# Side-chain requirements for an antibody Fv against a HicB-like antitoxin

The site on this bacterial target, a HicB-like antitoxin domain-containing protein, poses a problem of mixed chemistry. A helix presents acidic and basic side chains among small nonpolar ones, while the adjoining strands and loops place hydrophobic residues beside carboxylates. A binder has to cover the nonpolar surface while accommodating the charges around it.

Target sequence: MKHYHINIFYSQEDEGYIADIPDLKYCSGFGLTEEEALQEVLKAKTAWLEAAEIEGKPIPEPRYKPVIYQIAS

Starting antibody Fv: VH: QVQLVQSGAEVKKPGASVKVSCKASGYTFTGSDIHWVRQAPGQGLEWMGYISPAYGLTSYHQNFKDRVTMTRDTSISTAYMELSRLRSDDTAVYYCAREDYLDLTPTGFDIWGQGTTVTVSS VL: DIVMSQSPSSLSASVGDRVTITCKSSQSVYFSKNKKNYLAWYQQKPGKSPKLLIYWASTRASGVPDRFSGSGSGTDFTLTISSLQPEDFATYYCQQHKVGTTFGQGTKLEIK

Structure prediction before any mutation:
């Protein structure tokens, strides 16, 4: 199983939280809390990976690195 | 063919529990979510929660959070909903439904089970 | 919960009539990331499971006749049946699925 980075942030436009998987294009979820948004993006990830498998498309490698990791030292 | 087949009708007394099964066929069970919706006699549709079968992730509506447990067994493509501490106002038809995806975006509940009547009476 | 309000609660109509049912949400059901309204319409006949008619506010589900159409965005949505058939007499529900799931209270369409 590949381990993808997940961003969770507040969206003023949607008035709630968006969870997003940068390495999987269009893989996002929405919720009124961070936990709800996370649940939705995990559902979207499952659908995303199954669609790719059915269509025979390659599974992207987890390449995304958050900027904050680069600030230390 | 794509279908969801539910377990048979149940008659229960107040305070008991009921466990309804929902067997999926004709599609990849782990690729879609299973939602549970109930309908009391003469009433509308009331969403109870869902289970995402791949990881067993659940989300329950606040009204059921303390009494409902949703599980699945991926080896037999079956989802379960258990409701405890039953009351007479839990008398309803209980449906399982599949949430479909198109272009990686949920569309709605495209396949529904036939419904399971649960009657709670003293 | 997002509250979904349908109007009317019931109506009577004749075969061949044009019927409009409205649904209003207490907050927007548009998701900016996917650019879709998470709004669906269902038909339910007595003793039967609901049937998906419309998703994303205006897209007909597979096998649904083109006399059924949906419109609207954000908080205000409409289901239209352009020429009623005998099999269209049923109860109709709108549903939002952006924040959990909420169904409208239903609209019963009866033969006049």
């Amino acid at each position: 199983m590949k381990h993808y980075h997940i961003n969770i942030f507040y969206s003023q436009e949607d008035e709630g939280y968006i969870a997003d998987i940068p390495d999987l294009k269009y893989c996002s979820g929405f919720g009124l809390t961070e936990e709800e948004a996370l649940q939705e993006v995990l559902k979207a990830k499952t659908a995303w990976l199954e669609a790719a498998e059915i269509e025979g498309k390659p599974i992207p490698e987890p390449r995304y690195k958050p900027v904050i990791y680069q600030i230390a030292s | 063919q794509v279908q969801l087949v539910q377990s048979g009708a149940e008659v229960k007394k107040p305070g008991a529990s009921v466990k309804v099964s929902c067997k999926a066929s004709g599609y990849t069970f782990t690729g879609s979510d299973i939602h549970w919706v109930r309908q009391a006699p003469g009433q509308g549709l009331e969403w109870m929660g869902y289970i995402s079968p791949a990881y067993g992730l659940t989300s329950y509506h606040q009204n059921f959070k303390d009494r409902v447990t949703m599980t699945r067994d991926t080896s037999i493509s079956t989802a379960y909903m258990e409701l405890s501490r039953l009351r007479s106002d839990d008398t309803a038809v209980y449906y399982c439904a599949r949430e479909d995806y198109l272009d990686l975006t949920p569309t709605g509940f495209d396949i529904w089970g036939q419904g399971t009547t649960v009657t709670v009476s003293s | 919960d997002i509250v979904m309000s349908q109007s009317p609660s019931s109506l009577s109509a004749s075969v061949g009539d044009r019927v409009t049912i409205t649904c209003k949400s207490s907050q927007s059901v548009y998701f900016s990331k996917n650019k879709k309204n998470y709004l669906a319409w269902y038909q339910q006949k007595p003793g039967k499971s609901p049937k998906l008619l419309i998703y994303w506010a205006s897209t007909r589900a597979s096998g649904v006749p083109d006399r059924f159409s949906g419109s609207g965005s954000g908080t205000d949505f409409t289901l239209t049946i352009s020429s009623l058939q005998p099999e269209d007499f049923a109860t109709y529900y709108c549903q939002q699925h952006k924040v959990g799931t909420t169904f409208g209270q239903g609209t019963k369409l009866e033969i006049k």

Residues are numbered sequentially along each chain, without an antibody numbering scheme, and binder residues are marked heavy or light. All structures and effects on binding are computed, and none has been tested experimentally.

In the starting model, the heavy chain lies along the target helix from Q39 to E50. The light chain covers target I18, S28, G29, F30 and L32 and reaches the acidic E13, D14 and D20. Each step ranks one variant against the reference, the best design up to that point.

## 1. Heavy S52->D

Following heavy S52->D, predicted binding to the target is sharply reduced. The original serine in CDR-H2 only grazes target K43. Aspartate might seem a natural partner for that lysine, but the variant gives no reliable model of the complex. One possible reason is the cost of removing water from a carboxylate at this position. The starting design remains the reference.

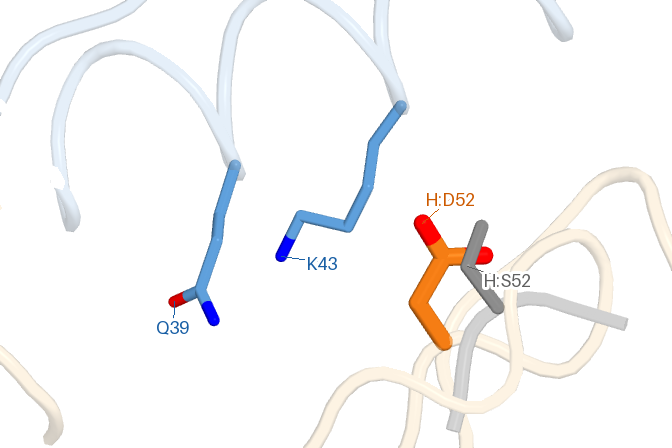
Heavy S52->D near target Q39 and K43, with the old side chain in gray, the new one in orange and target residues in blue. In every panel, a dashed line is a polar contact in that particular model; the description keeps to bonds found in a majority of the models.

## 2. Light F31->M

Light F31->M pushes predicted binding steeply downward. The CDR-L1 phenylalanine rests against target D14, I18, S28, G29 and F30, whereas the methionine variant cannot be placed on the target with confidence. Methionine is also hydrophobic, but its flexible chain probably substitutes poorly for a broad, rigid ring. Phenylalanine stays.

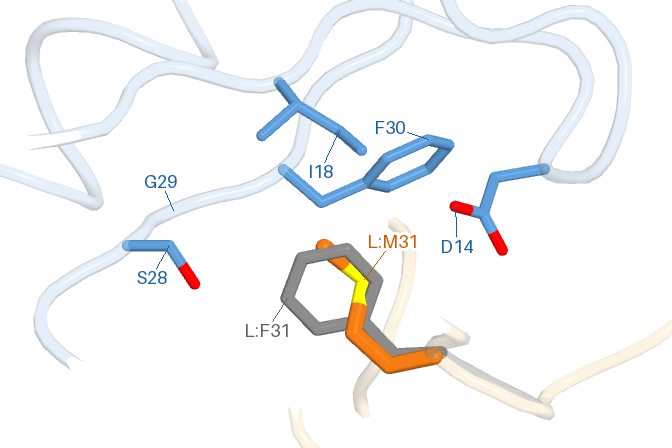
Light F31->M with target D14, I18, S28, G29 and F30.

## 3. Light K33->H

If light K33->H is engineered into this binder, the target is expected to find it a looser partner. The CDR-L1 lysine forms a salt bridge with target D20 and lies against S28. No dependable arrangement emerges for histidine, which is shorter and mostly uncharged at neutral pH, and so is unlikely to preserve the ion pair. The change is dropped.

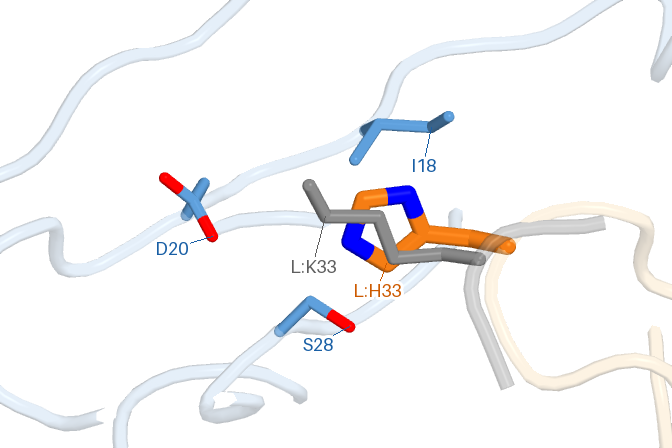
Light K33->H with target I18, D20 and S28.

## 4. Heavy D33->T

Following heavy D33->T, the modeled complex shows greatly improved binding. This CDR-H1 position gives up its salt bridge to target K43 but still packs against the lysine. Heavy Y50 gains a hydrogen bond and packing with target E40, and light K33 settles against target D20, while light F31 loses contact with target G29.

Heavy E99 already pairs with target K43 in the starting design. A second carboxylate may therefore cost more in desolvation, or in repulsion from nearby acids, than it returns. The variant becomes the reference.

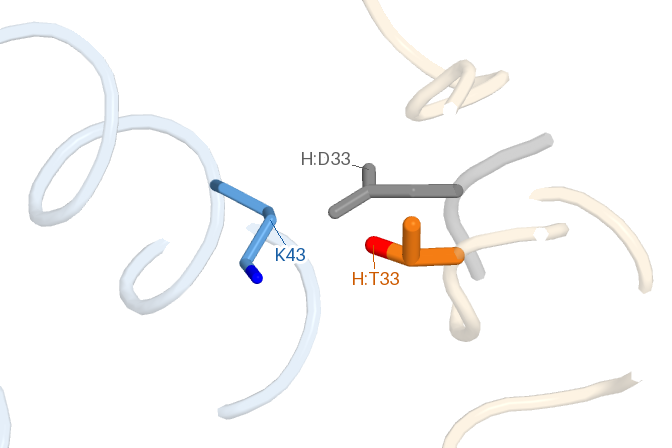
Heavy D33->T beside target K43.

## 5. Heavy D103->L

For heavy D103->L, the computed verdict is roughly neutral for binding. The CDR-H3 aspartate has only marginal contact with target Y26, and leucine finds no lasting partner. Added hydrophobicity apparently earns nothing without a surface to cover. The reference is unchanged.

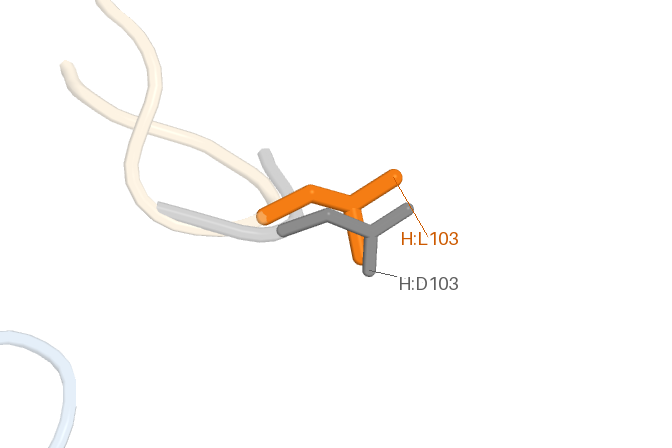
Heavy D103->L, with no target residue close enough to be drawn.

## 6. Heavy Y101->W

Following heavy Y101->W, predicted binding is essentially unaltered. Tyrosine in CDR-H3 sits on target A47, and the larger tryptophan extends to A44 as well, while heavy Y50 loses its packing against target E40. The gain and loss may offset each other, and either ring seems suited to the flat surface that alanines offer. Tyrosine is retained.

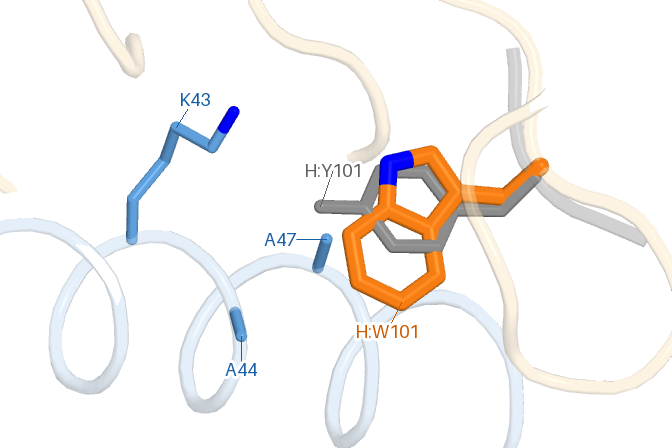
Heavy Y101->W with target K43, A44 and A47.

## 7. Light F31->V

Light F31->V moves predicted binding downward. Phenylalanine covers target D14, I18, S28 and F30 in the reference, but valine only brushes D14, and light K98 also loses its packing on that aspartate. Together with the methionine result, this suggests that the position needs the reach and shape of a ring as well as hydrophobicity. The change is rejected.

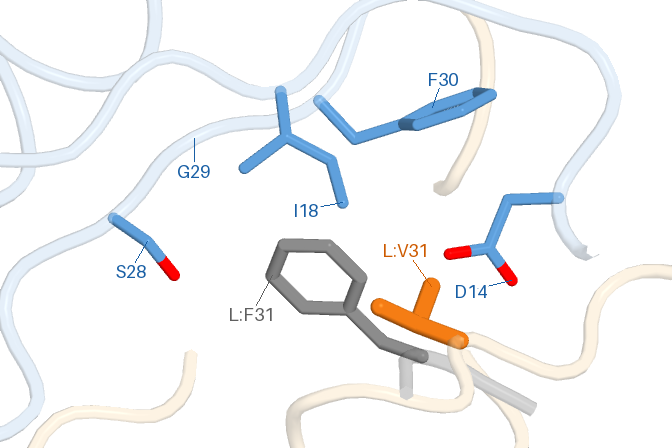
Light F31->V with target D14, I18, S28, G29 and F30.

## 8. Light S32->H

If light S32->H is introduced, the Fv is expected to bind about as tightly as before. Like serine, histidine in this CDR-L1 position touches target E13 and hydrogen bonds to D14, including through the backbone. It adds packing on D14, and heavy D103 gains a backbone hydrogen bond to target E55, while light K33 loses contact with target S28. These shifts bring no clear advantage, so serine stays.

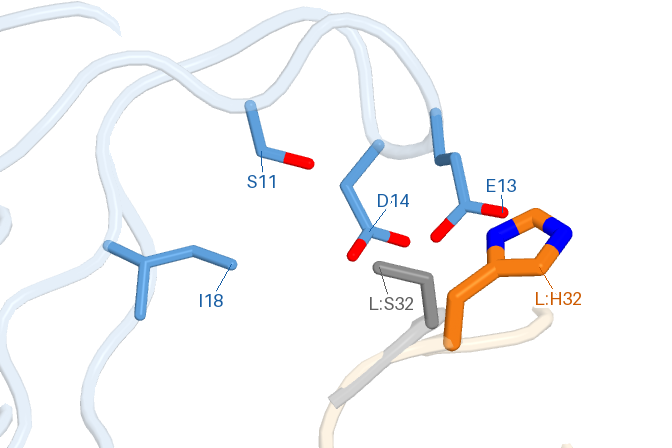
Light S32->H with target S11, E13, D14 and I18.

## 9. Heavy D100->G

Following heavy D100->G, the complex shows improved predicted binding. Neither residue makes a persistent contact with the target, so the effect appears indirect. Further along CDR-H3, heavy Y101 gains packing on target A51 and heavy D103 gains a backbone hydrogen bond to target E55. Elsewhere, heavy Y50 stops packing against target E40.

Glycine may let the loop adopt a better-fitting conformation, and removing a negative charge may also help near an acidic surface. The change is carried forward with heavy D33->T.

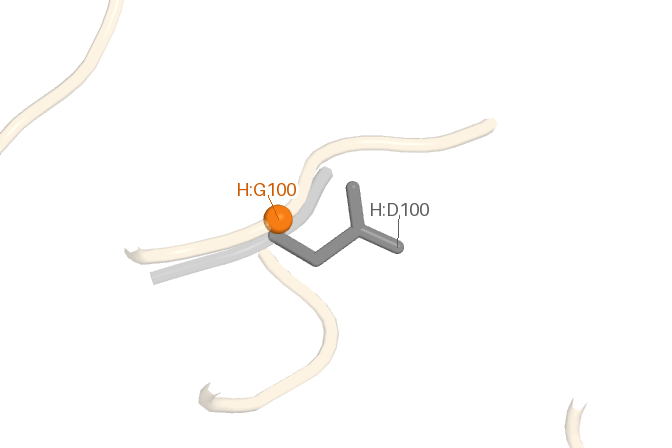
Heavy D100->G, with no target residue near enough to be shown.

## 10. Light N34->Y

Light N34->Y is computed to be destabilizing for binding. The CDR-L1 asparagine lies against target Y26 and hydrogen bonds to its backbone. Tyrosine keeps these interactions and adds a hydrogen bond to the backbone of target S28.

However, heavy Y101 loses target A51, and heavy D103 loses its backbone hydrogen bond to target E55, along with an unfavorable approach of their like charges. The bulkier residue may disturb the seating of CDR-H3, although the contacts do not settle the cause. Asparagine is kept.

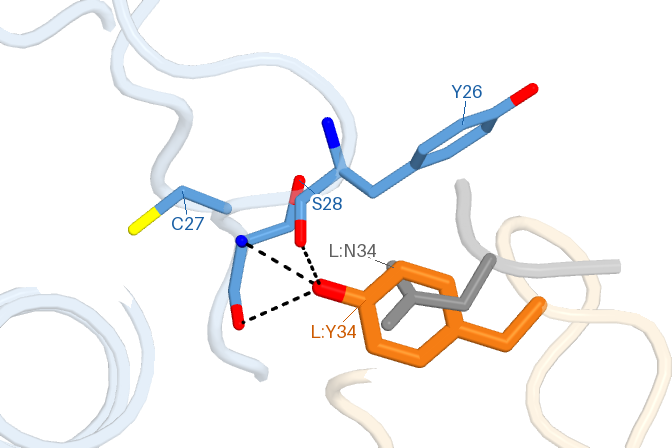
Light N34->Y with target Y26, C27 and S28.

## 11. Heavy S59->N

Following heavy S59->N, modeled binding stays about the same. Serine in CDR-H2 skims target Q39, and asparagine makes similarly faint contact with Q39 and E40. Heavy Y50 regains packing on target E40, while heavy L57 loses it on target K43. The position appears peripheral, and the reference stands.

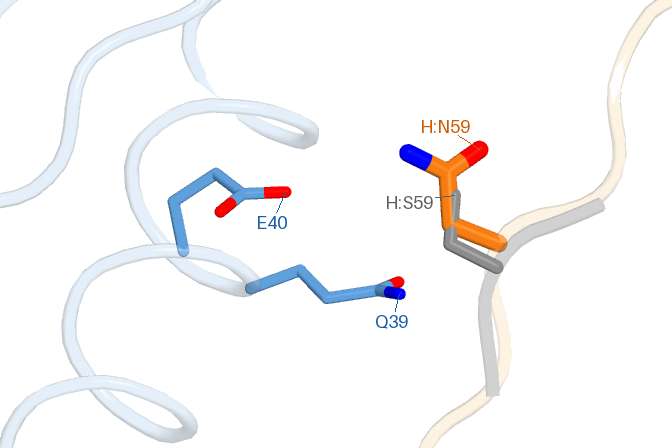
Heavy S59->N near target Q39 and E40.

## 12. Heavy Y50->R

Heavy Y50->R drives predicted binding far downward. The CDR-H2 tyrosine hydrogen bonds to target Q39 and E40 and rests against K43. Arginine forms a salt bridge with E40 but brings its positive charge close to K43. In addition, heavy L57 loses its packing on target Q39 and K43, and heavy T58 loses its backbone hydrogen bond to Q39. Repulsion and a loosened CDR-H2 probably outweigh the new ion pair. Tyrosine remains.

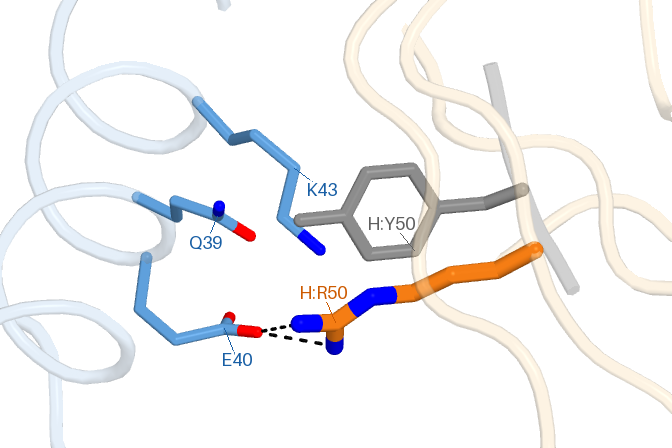
Heavy Y50->R with target Q39, E40 and K43.

## 13. Heavy T28->A

If heavy T28->A is built in, the target is predicted to find the Fv a largely unchanged partner. The CDR-H1 threonine both touches and hydrogen bonds to target E50. Alanine keeps only the packing, and heavy L57 loses contact with target Q39 and K43. The hydrogen bond seems to contribute little, perhaps because water can replace it. The reference keeps threonine.

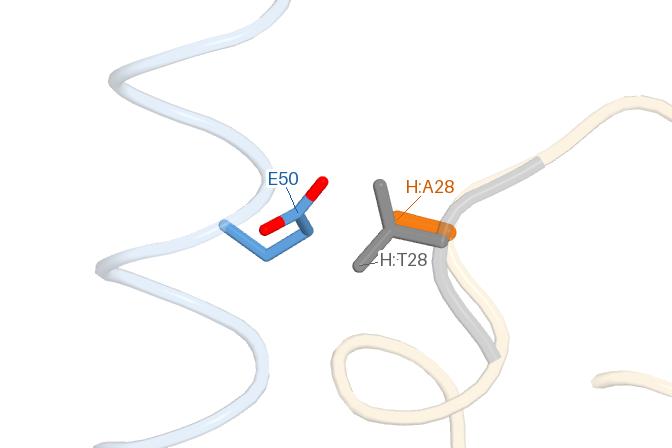
Heavy T28->A beside target E50.

## 14. Heavy L104->G

Following heavy L104->G, the modeled complex shows improved binding. Leucine in CDR-H3 packs against target W48, A51, A52 and K57, whereas glycine makes only glancing contact with Y26, S28, A44 and W48.

The gains lie elsewhere. Heavy Y55 now packs against target L42 and hydrogen bonds to K45, and heavy Y101 trades target A51 for A44. Heavy L57 loses target K43, and heavy D103 loses its backbone hydrogen bond to target E55. A plausible reading is that leucine, despite its contacts, holds the heavy chain in a less favorable position on the helix. This variant becomes the reference.

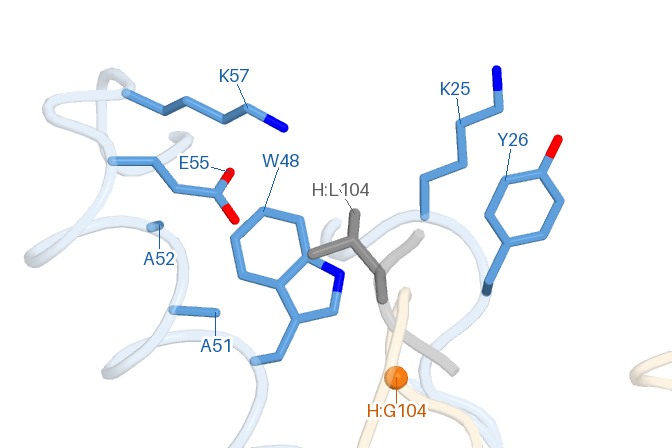
Heavy L104->G with target Y26, W48, A51, A52, E55 and K57.

## 15. Heavy Y101->K

For heavy Y101->K, the predicted verdict is destabilizing for binding. Tyrosine covers target A44 and A47, while lysine keeps A47, loses A44 and forms a salt bridge with E50. Since tryptophan is tolerated here in an earlier reference, aromatic coverage of the alanines appears more valuable than this ion pair. The change is not adopted.

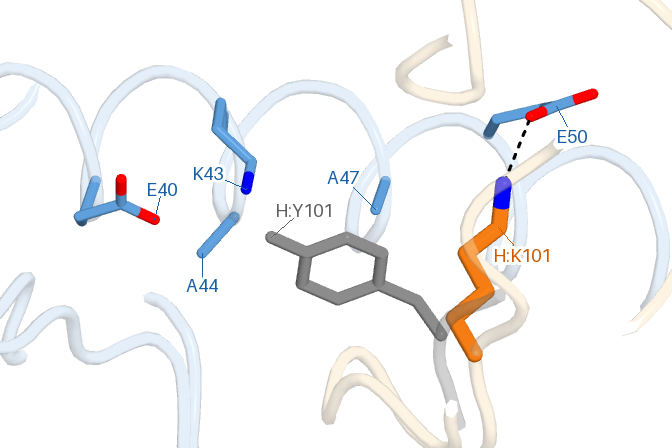
Heavy Y101->K with target E40, K43, A44, A47 and E50.

## 16. Light Y30->R

Following light Y30->R, computed binding is practically unaltered. The CDR-L1 tyrosine lies at the fringe of target E13 and D14. Arginine makes a salt bridge with E13, while light K33 loses its packing on target S28. An ion pair with a loop residue may barely repay the cost of ordering and desolvating both side chains. Tyrosine stays.

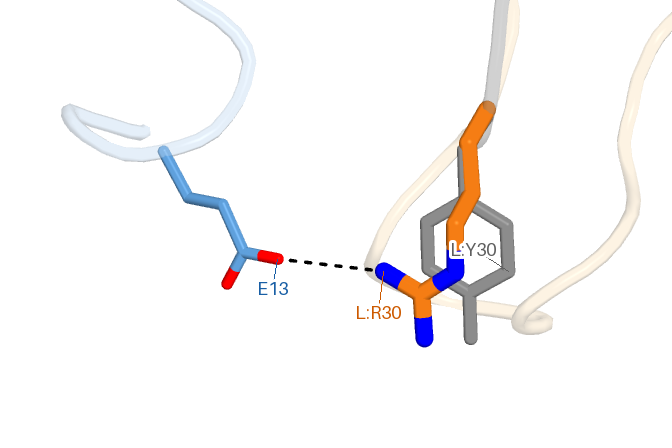
Light Y30->R beside target E13.

## 17. Heavy G104->A

Heavy G104->A pushes predicted binding in neither direction to any clear extent. Where glycine hardly meets the target, alanine packs against target C27 and W48, while heavy L57 loses contact with target Q39. With glycine ranking above leucine and about level with alanine, small size seems to matter more here than the particular flexibility of glycine. The reference retains glycine.

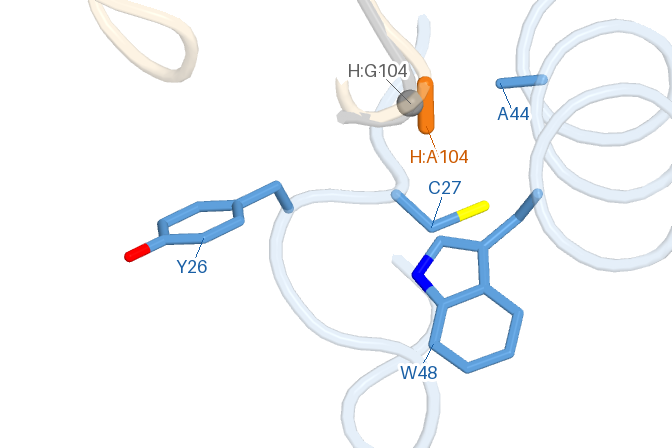
Heavy G104->A with target Y26, C27, A44 and W48.

## 18. Heavy A54->H

If heavy A54->H is engineered into the Fv, its expected affinity is much the same. Alanine in CDR-H2 scarcely reaches target T46. Histidine packs against that threonine, while heavy T28 loses its hydrogen bond to target E50. There appears to be room for a larger side chain but no net benefit, and the reference is kept.

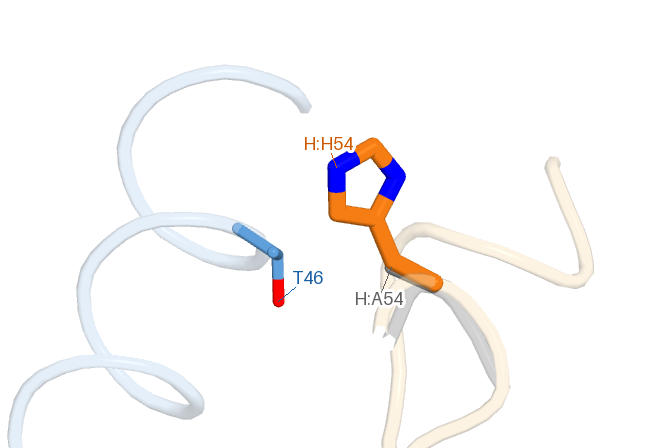
Heavy A54->H beside target T46.

## The highest-ranked design

The best design in the series carries heavy D33->T/D100->G/L104->G with an unchanged light chain. It is predicted to bind far better than the starting Fv, and its interface is modeled with confidence.

Final sequence: VH: QVQLVQSGAEVKKPGASVKVSCKASGYTFTGSTIHWVRQAPGQGLEWMGYISPAYGLTSYHQNFKDRVTMTRDTSISTAYMELSRLRSDDTAVYYCAREGYLDGTPTGFDIWGQGTTVTVSS VL: DIVMSQSPSSLSASVGDRVTITCKSSQSVYFSKNKKNYLAWYQQKPGKSPKLLIYWASTRASGVPDRFSGSGSGTDFTLTISSLQPEDFATYYCQQHKVGTTFGQGTKLEIK

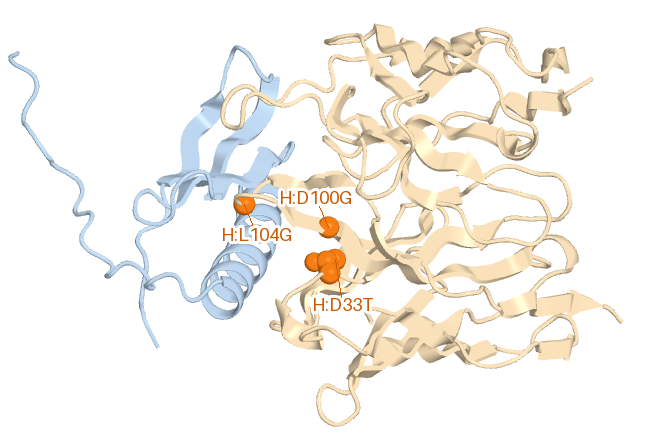
The whole final complex, with the target in pale blue, the binder in pale orange and the side chains that differ from the start as orange spheres.

## What this target asks of a binder

On the target helix, the predictions favor aromatic and neutral polar side chains with sparing use of charge. Heavy Y50 hydrogen bonds to target Q39 and E40 while lying against K43. That lysine pairs with heavy E99, and threonine is preferred to a second acid at heavy 33. Heavy 101 favors an aromatic ring, tyrosine or tryptophan, over target A44 and A47. Heavy Y55, L57 and T58 complete the contact around target Q39, L42 and K45, although they, like heavy E99, are not varied here.

On the strands and loops, the predictions favor phenylalanine at light 31 and lysine at light 33, opposite target D20. Serine or histidine at light 32 can hydrogen bond to target D14. Light K98 pairs with the same aspartate and light V99 covers target F30 and L32, though neither is tested by substitution.

Within CDR-H3, the models prefer glycine to aspartate at heavy 100 and a small residue, glycine or alanine, at heavy 104. They disfavor aspartate at heavy 52, arginine at heavy 50, lysine at heavy 101, methionine or valine at light 31, histidine at light 33 and tyrosine at light 34. None of the added salt bridges improves predicted binding, so a new contact is best judged together with its effect on the rest of the interface.